The target is a cyclic nucleotide-binding domain-containing protein from Hyphomicrobiales: MSLLKEDVEVLREVPIFASVDPSKLKLLAFASQRLKFDGGQVLCVEGELGDRAFVIVKGTADVFVRAGDTEVKVATVGRNDFIGDMAILCDRPRSATVKAQTSCETLVIGKTQLMGLLKSFPDMGIAMMRVLAFRLERTNKALAQAELDRFHAH

The starting design is a 67-residue minibinder: QSPLEFLLELREEYENFIENREEYRKEGAKRPGSGRELTDEELEYREENFEDFQEYLEEYLEEQRRQ

Structure prediction before any mutation:
């Protein structure tokens, strides 16, 4: 399998890209770069402005958030996980610090490249928005059910 | 921005990469989140993608002429 075909398959498995046409995922791969992080290297730091996001192709990374004066590990992410998307989609500071746990191979997606692609191919953006809307609906239903469960426990 | 404008800008980015390969390698060490020069493998990946991208662009232009 060519490296391009492998990258497109990884991108297709990222949830927010799951409904995007494969031709557009190929363009996303062309606009991306492969970058390897050694274990211990930092992909992004909480609170900093970022101009890129990462899709993990291979390896794992740990996610930390600040809790008072300490950093708390809240997740481990791996293949097909999309890191730092909010920084480039919404112009928000990094919400977490992400550090390679193992050697990590990534696809690095620049803000300029992703925004340009979405402006040039708006159907891609619509597909992504539909995934986000579905996830929001599921989250709202889960919150409503949790509130009902709490009520019944009394 | 039109699809064609995006593709031509991307081609220009690739062409700049080819022309300035050694500067590109060293800039990797200065980018946030990397801290090191790009490897030959990382550079070769981008060169291979450029070849595939050129085929993609050619097919895109041919398809547009048929429409």
């Amino acid at each position: 399998m060519s490296l391009l075909k492998e990258d497109v398959e990884v991108l297709r498995e990222v949830p927010i890209f799951a409904s995007v046409d494969p031709s557009k995922l190929k363009l996303l791969a062309f606009a991306s770069q492969r970058l390897k992080f050694d274990g211990g290297q930092v992909l992004c730091v909480e609170g900093e402005l970022g101009d890129r996001a990462f899709v993990i192709v291979k390896g794992t990374a740990d996610v930390f958030v600040r809790a008072g004066d300490t950093e708390v590990k809240v997740a481990t992410v791996g293949r097909n996980d999309f890191i730092g998307d909010m920084a480039i989609l919404c112009d928000r500071p990094r919400s977490a610090t992400v550090k390679a746990q193992t050697s990590c191979e990534t696809l690095v997606i620049g803000k300029t490249q992703l925004m340009g692609l979405l402006k040039s191919f708006p159907d891609m953006g619509i597909a992504m928005m539909r995934v986000l809307a579905f996830r929001l609906e599921r989250t709202n239903k889960a919150l409503a059910q949790a509130e009902l469960d709490r009520f019944h426990a009394h | 921005q039109s699809p064609l404008e995006f593709l031509l800008e991307l081609r220009e980015e690739y062409e700049n990469f080819i022309e300035n390969r050694e500067e590109y390698r060293k800039e990797g060490a200065k980018r946030p989140g990397s801290g090191r020069e790009l490897t030959d493998e990382e550079l070769e990946y981008r060169e291979e993608n450029f070849e595939d991208f050129q085929e993609y662009l050619e097919e895109y232009l041919e398809e547009q002429r048929r429409q």

The site combines a largely hydrophobic helical surface, including target Leu3, Leu4, Leu27 and Phe30, with a strand running through target Gln33 to Phe37. The binder's first and third helices cover the helical surface, while the loop after its second helix reaches the strand. All structures and outcomes here are computed, and none has been tested experimentally.

With the starting design as the current lead, how would you rate the binder edits Arg31→Ala, Arg36→Phe and Asp52→Gly? Neutral, by prediction, so they are set aside. In the loop, Phe36 trades a hydrogen bond to the target's Lys36 backbone for packing against its Leu35 and Phe37. Ala31 removes a like charge near target Arg52, but Gly52 gives up packing against target Leu4 and Phe30. Gains and losses may cancel.

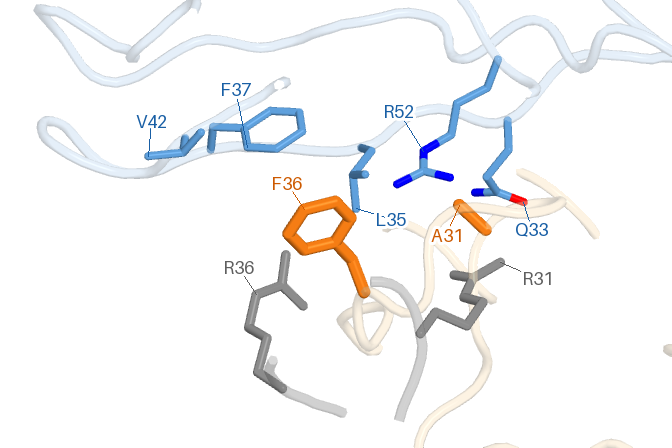
Arg36→Phe and Arg31→Ala near target Leu35, Phe37 and Arg52, with the old binder overlaid on the new pose, old side chains gray, new ones orange and target residues blue. Each close-up shows one of several predicted models, with close polar atoms joined by dashes; the text counts only contacts that most of the models share.

If Arg31→Leu and Asn49→Met go in, is the complex more or less stable? More stable, as modelled, and both edits are kept. On the third helix, Met49 settles against target Leu3, Leu4 and Phe30, a greasy patch that asparagine only grazes. On the second, Leu31 meets target Leu35 and Arg52 without charge repulsion. Either edit could account for the gain.

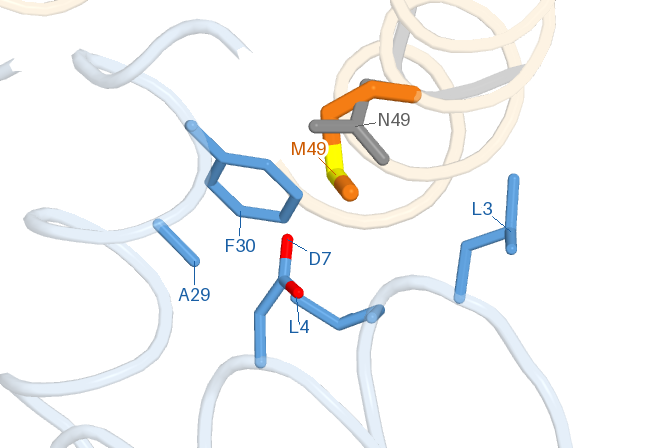
Asn49→Met beside target Leu3, Leu4 and Phe30.

Does a variant with Leu31→Lys, Glu42→Lys and Arg46→Glu hold on more tightly? Seemingly not; its predicted grip loosens greatly. Binder positions 31 and 46 are left without lasting contacts, and Lys42, on the third helix, leaves target Leu35 and shifts its hydrogen bond from the target's Lys36 backbone to that of Arg34. Added lysines may suit this already positive surface poorly.

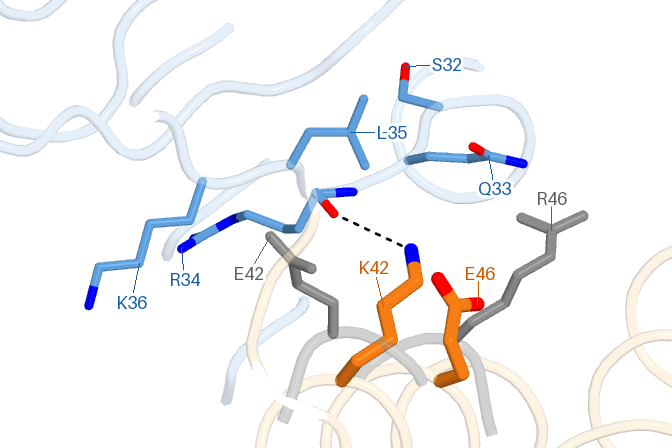
Glu42→Lys and Arg46→Glu along target Ser32 to Lys36.

True or false: do Gln1→Ser, Pro32→Met and Arg36→Lys strengthen binding? False; computed binding is essentially unchanged, and the current lead stays. Ser1 still bonds to target Ser120, Met32 lies against target Gln33, Leu35 and Val108, and binder Lys36 swaps a bond to the target backbone for a salt bridge with target Asp38. New contacts need not add up to a gain.

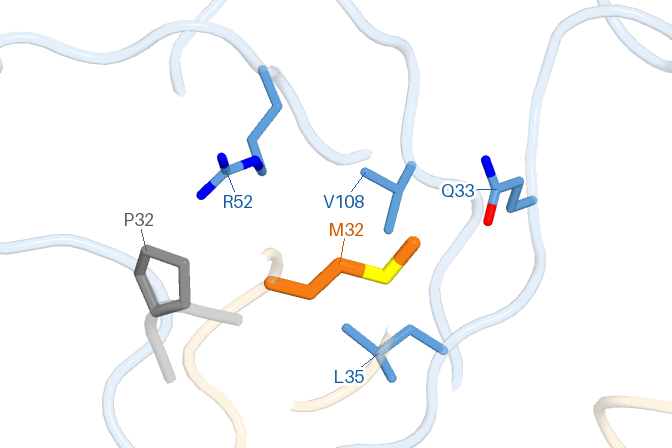
Pro32→Met near target Gln33, Leu35 and Val108, with the old binder overlaid on the new pose.

How would you rate Phe6→Trp, Tyr45→Arg and Asp52→Ile? Beneficial, by prediction, and all three join the current lead. On the first helix, Trp6 packs against target Leu27, Ala31, Gly116 and Leu117 and donates a hydrogen bond to the target's Gln113 backbone, which a phenylalanine ring cannot do. Arg45 forms salt bridges with target Glu6 and Asp7, despite target Arg34 nearby. Ile52 offers a nonpolar surface to target Leu4 and Phe30. The trial cannot apportion the credit.

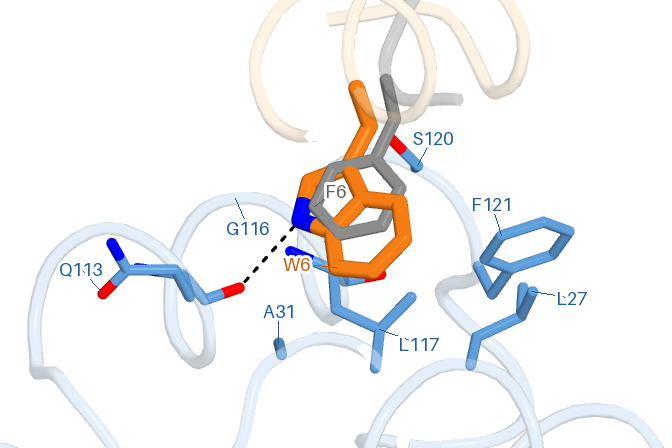
Phe6→Trp among target Leu27, Ala31, Gln113 and Leu117.

With Tyr14→Phe, Leu31→Arg and Pro32→Asn, is the complex more or less stable? About equally stable in the model, so none is adopted. Phe14 lacks the hydroxyl that bonds to the target's Phe30 backbone, and Arg31 returns a positive charge beside target Arg52. Position 32 moves from target Val45 to Phe37, perhaps compensating.

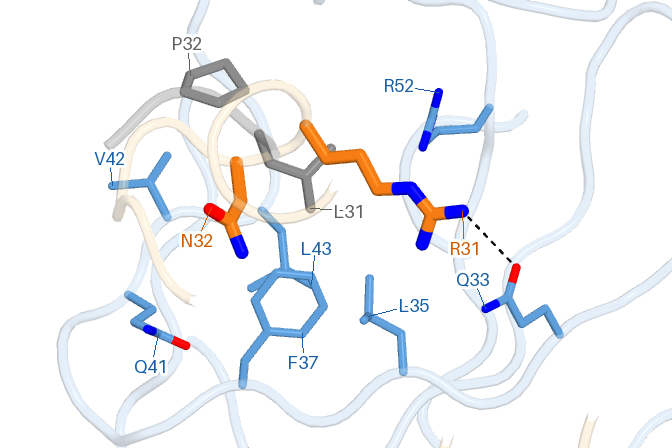
Pro32→Asn and Leu31→Arg near target Phe37 and Arg52.

Does the variant with Gly28→Gln and Pro32→Asn hold on more tightly? Yes, according to the prediction, and it becomes the current lead. Gln28 only brushes target Arg52, but Asn32 rests against target Phe37 and Phe54. Next door, binder Gly33 gains backbone hydrogen bonds with target Val42 and Leu43, while binder Tyr24 bonds to target Gln33. A better-seated loop is a plausible cause, though neither edit is isolated.

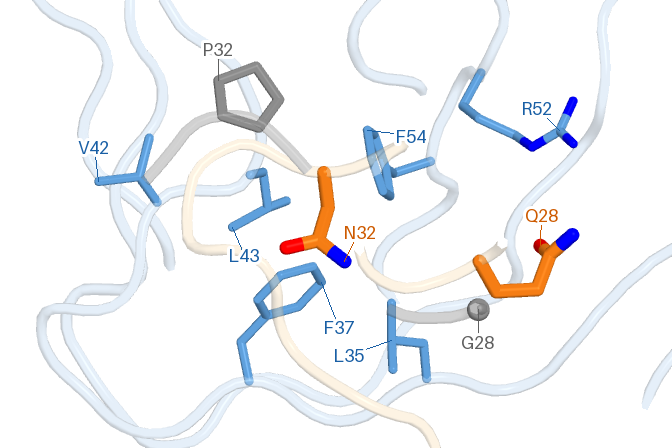
Pro32→Asn and Gly28→Gln near target Phe37, Arg52 and Phe54, with the old binder overlaid on the new pose.

Is it true that Trp6→Gln, Ser34→Tyr and Arg45→His strengthen binding? No; predicted binding gets much weaker. Gln6 loses much of tryptophan's packing and its hydrogen bond. Tyr34 gains a bond to target Glu48 but forfeits those to the target's Val42 backbone, and His45 loses both salt bridges. Three separate parts of the interface suffer at once.

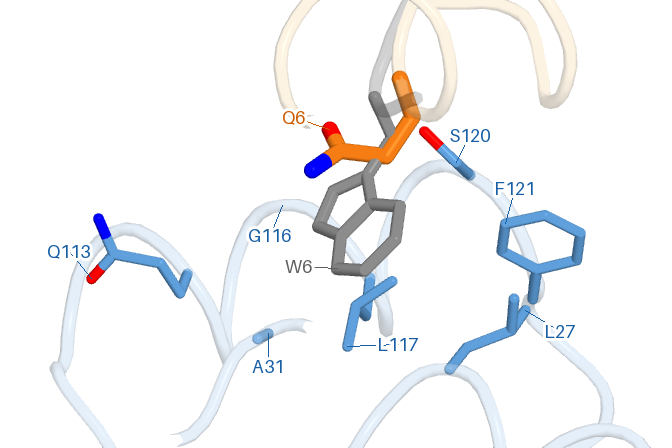
Trp6→Gln among target Leu27, Ala31, Gly116 and Ser120.

How would you rate Leu10→Phe with Ile52→Lys? Very harmful, by prediction. Lys52 leaves target Leu4 and scarcely reaches target Phe30, suggesting that its charge is ill suited to this patch. Phe10 retains contact with target Phe30 and Ala31, but binder Tyr14 and Tyr24 lose their hydrogen bonds, possibly because the larger ring shifts the fit.

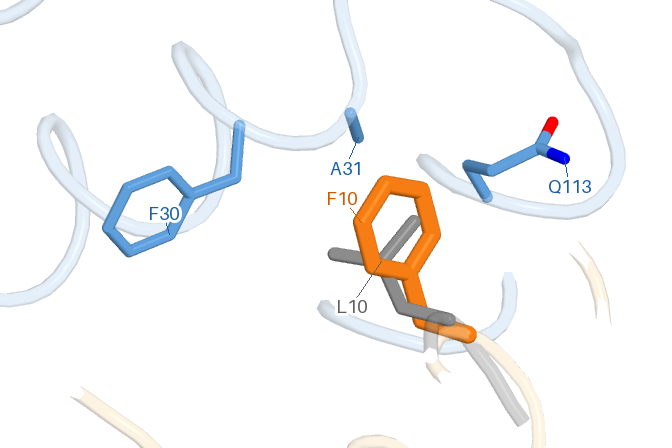
Leu10→Phe beside target Phe30, Ala31 and Gln113.

If Gln1→Trp, Tyr24→Gln and Arg45→Asp go in, is the complex more or less stable? Far less stable, as modelled. Asp45 loses the salt bridges to target Glu6 and Asp7 and probably repels those acids. The shorter Gln24 no longer bonds to target Gln33. Trp1 adds packing against target Gly116, apparently too little to compensate.

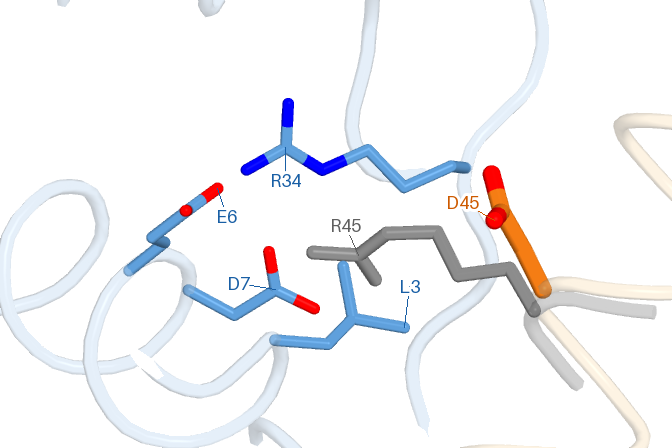
Arg45→Asp near target Leu3, Glu6, Asp7 and Arg34.

Does the variant with Leu38→His and Glu42→Thr hold on more tightly? Seemingly not; its computed grip loosens. In the loop, His38 contacts target Lys36 instead of Gln33 and Leu35. Thr42 still touches target Arg34 but appears too short to reach the target's Leu35 or Lys36 backbone.

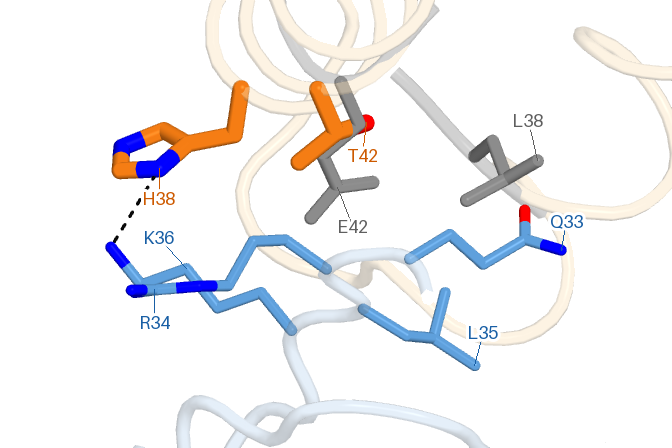
Glu42→Thr and Leu38→His along target Gln33 to Lys36.

True or false: do Asn32→Thr and Glu37→Asp strengthen binding? False; predicted binding gets weaker. Thr32 meets target Leu43 instead of Phe37 and Phe54, and binder Gly33 loses its backbone bonds. Binder position 37 has little contact either way, so the branched threonine disturbing the loop seems the likelier cause.

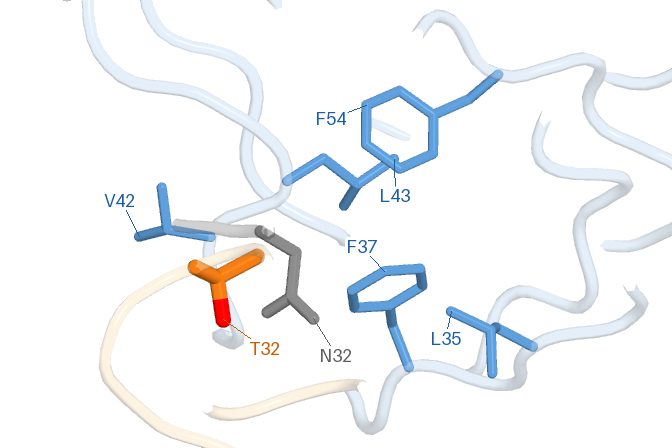
Asn32→Thr near target Phe37, Leu43 and Phe54.

How would you rate Leu10→Ile with Glu42→Trp? Strongly harmful, the model suggests. Ile10 keeps target Ala31 but loses target Phe30, although isoleucine differs from leucine only in branching. Trp42 contacts target Arg34 without glutamate's packing against target Leu35 or its bond to the strand. Both losses may contribute.

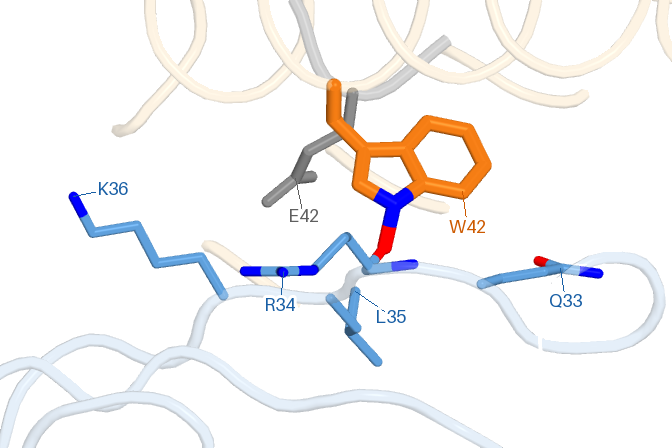
Glu42→Trp beside target Arg34, Leu35 and Lys36.

With Pro3→Leu, Glu42→Tyr and Glu48→Leu, is the complex more or less stable? Less stable, by prediction. Tyr42 lies along target Arg34 to Lys36 but lacks the hydrogen bond to their backbone, suggesting that packing alone does not replace it. Binder Leu3 and Ser2 lose their hold on target Ser120, while Leu48 simply preserves contact with target Leu3.

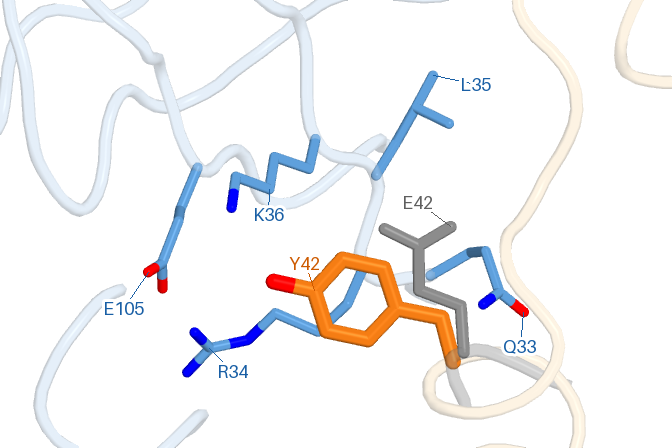
Glu42→Tyr beside target Arg34, Leu35 and Lys36.

Does the variant with Leu31→Phe and Ile52→Tyr hold on more tightly? Seemingly not; its modelled grip slackens. Phe31 keeps target Arg52 as its partner, while Tyr52 retains target Leu4 but loses target Phe30. Binder Gly33's backbone bonds also disappear, so the larger rings may unsettle the fit.

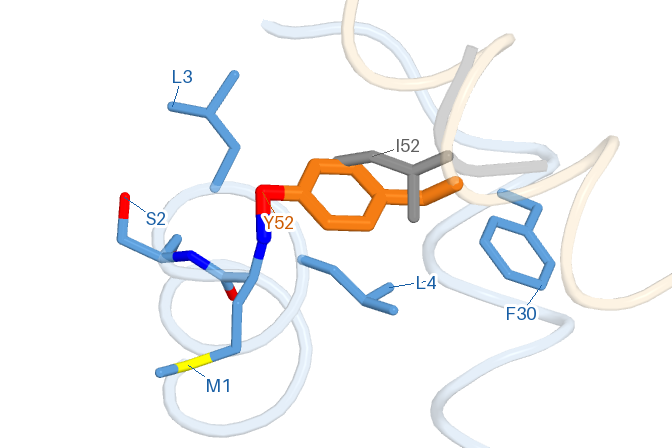
Ile52→Tyr near target Leu4 and Phe30.

Is it true that Gln1→Met, Asn32→Pro and Arg45→His strengthen binding? No; binding is expected to weaken. Met1 adds contact with target Gly116, but His45 again lacks the salt bridges. With proline restored, position 32 leaves target Phe37 and Phe54, and binder Gly33 comes unpaired from the target backbone.

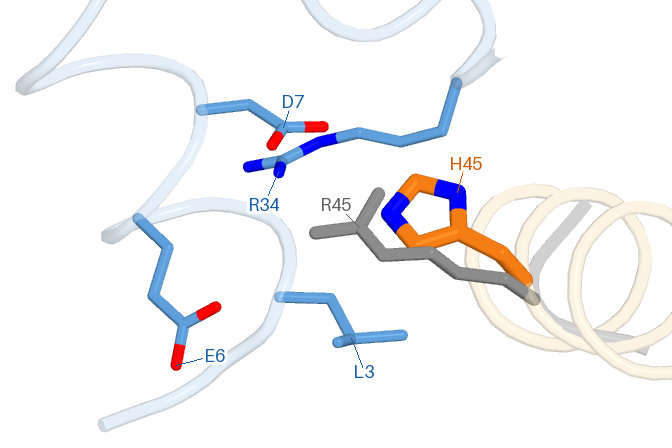
Arg45→His near target Glu6, Asp7 and Arg34.

The best design overall carries Phe6→Trp, Gly28→Gln, Arg31→Leu, Pro32→Asn, Tyr45→Arg, Asn49→Met and Asp52→Ile. It is predicted to be far better than the start, with a confidently modelled interface: QSPLEWLLELREEYENFIENREEYRKEQAKLNGSGRELTDEELERREEMFEIFQEYLEEYLEEQRRQ

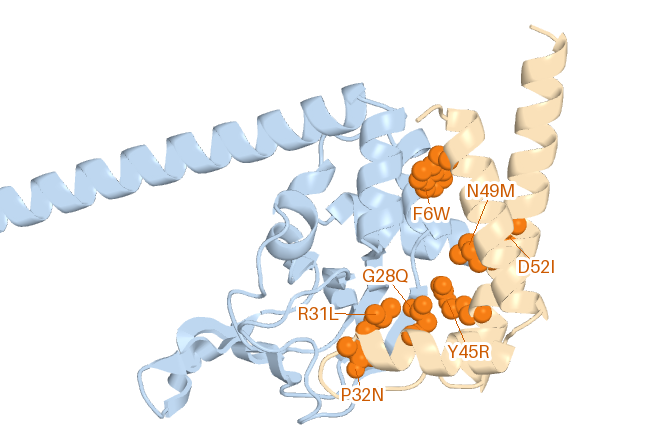
The final complex, with the target pale blue, the binder pale orange and side chains that differ from the start as orange spheres.

What does this target want? Because the edits come in groups, each preference is an inference. On the helical surface, the predictions favor well-fitted hydrophobic side chains: binder Trp6 against target Leu27 and Leu117, Leu10 against target Phe30 and Ala31, and Met49 and Ile52 against target Leu4 and Phe30. They also favor binder Arg45 opposite target Glu6 and Asp7. Along the strands, they favor bonds to the target backbone, made by binder Glu42 and by a loop of Asn32, Gly33 and Ser34.

The predictions argue against giving up the positive charge at binder position 45, replacing Glu42 or Leu10, putting lysine or tyrosine at 52, and making loop edits that break the backbone pairing.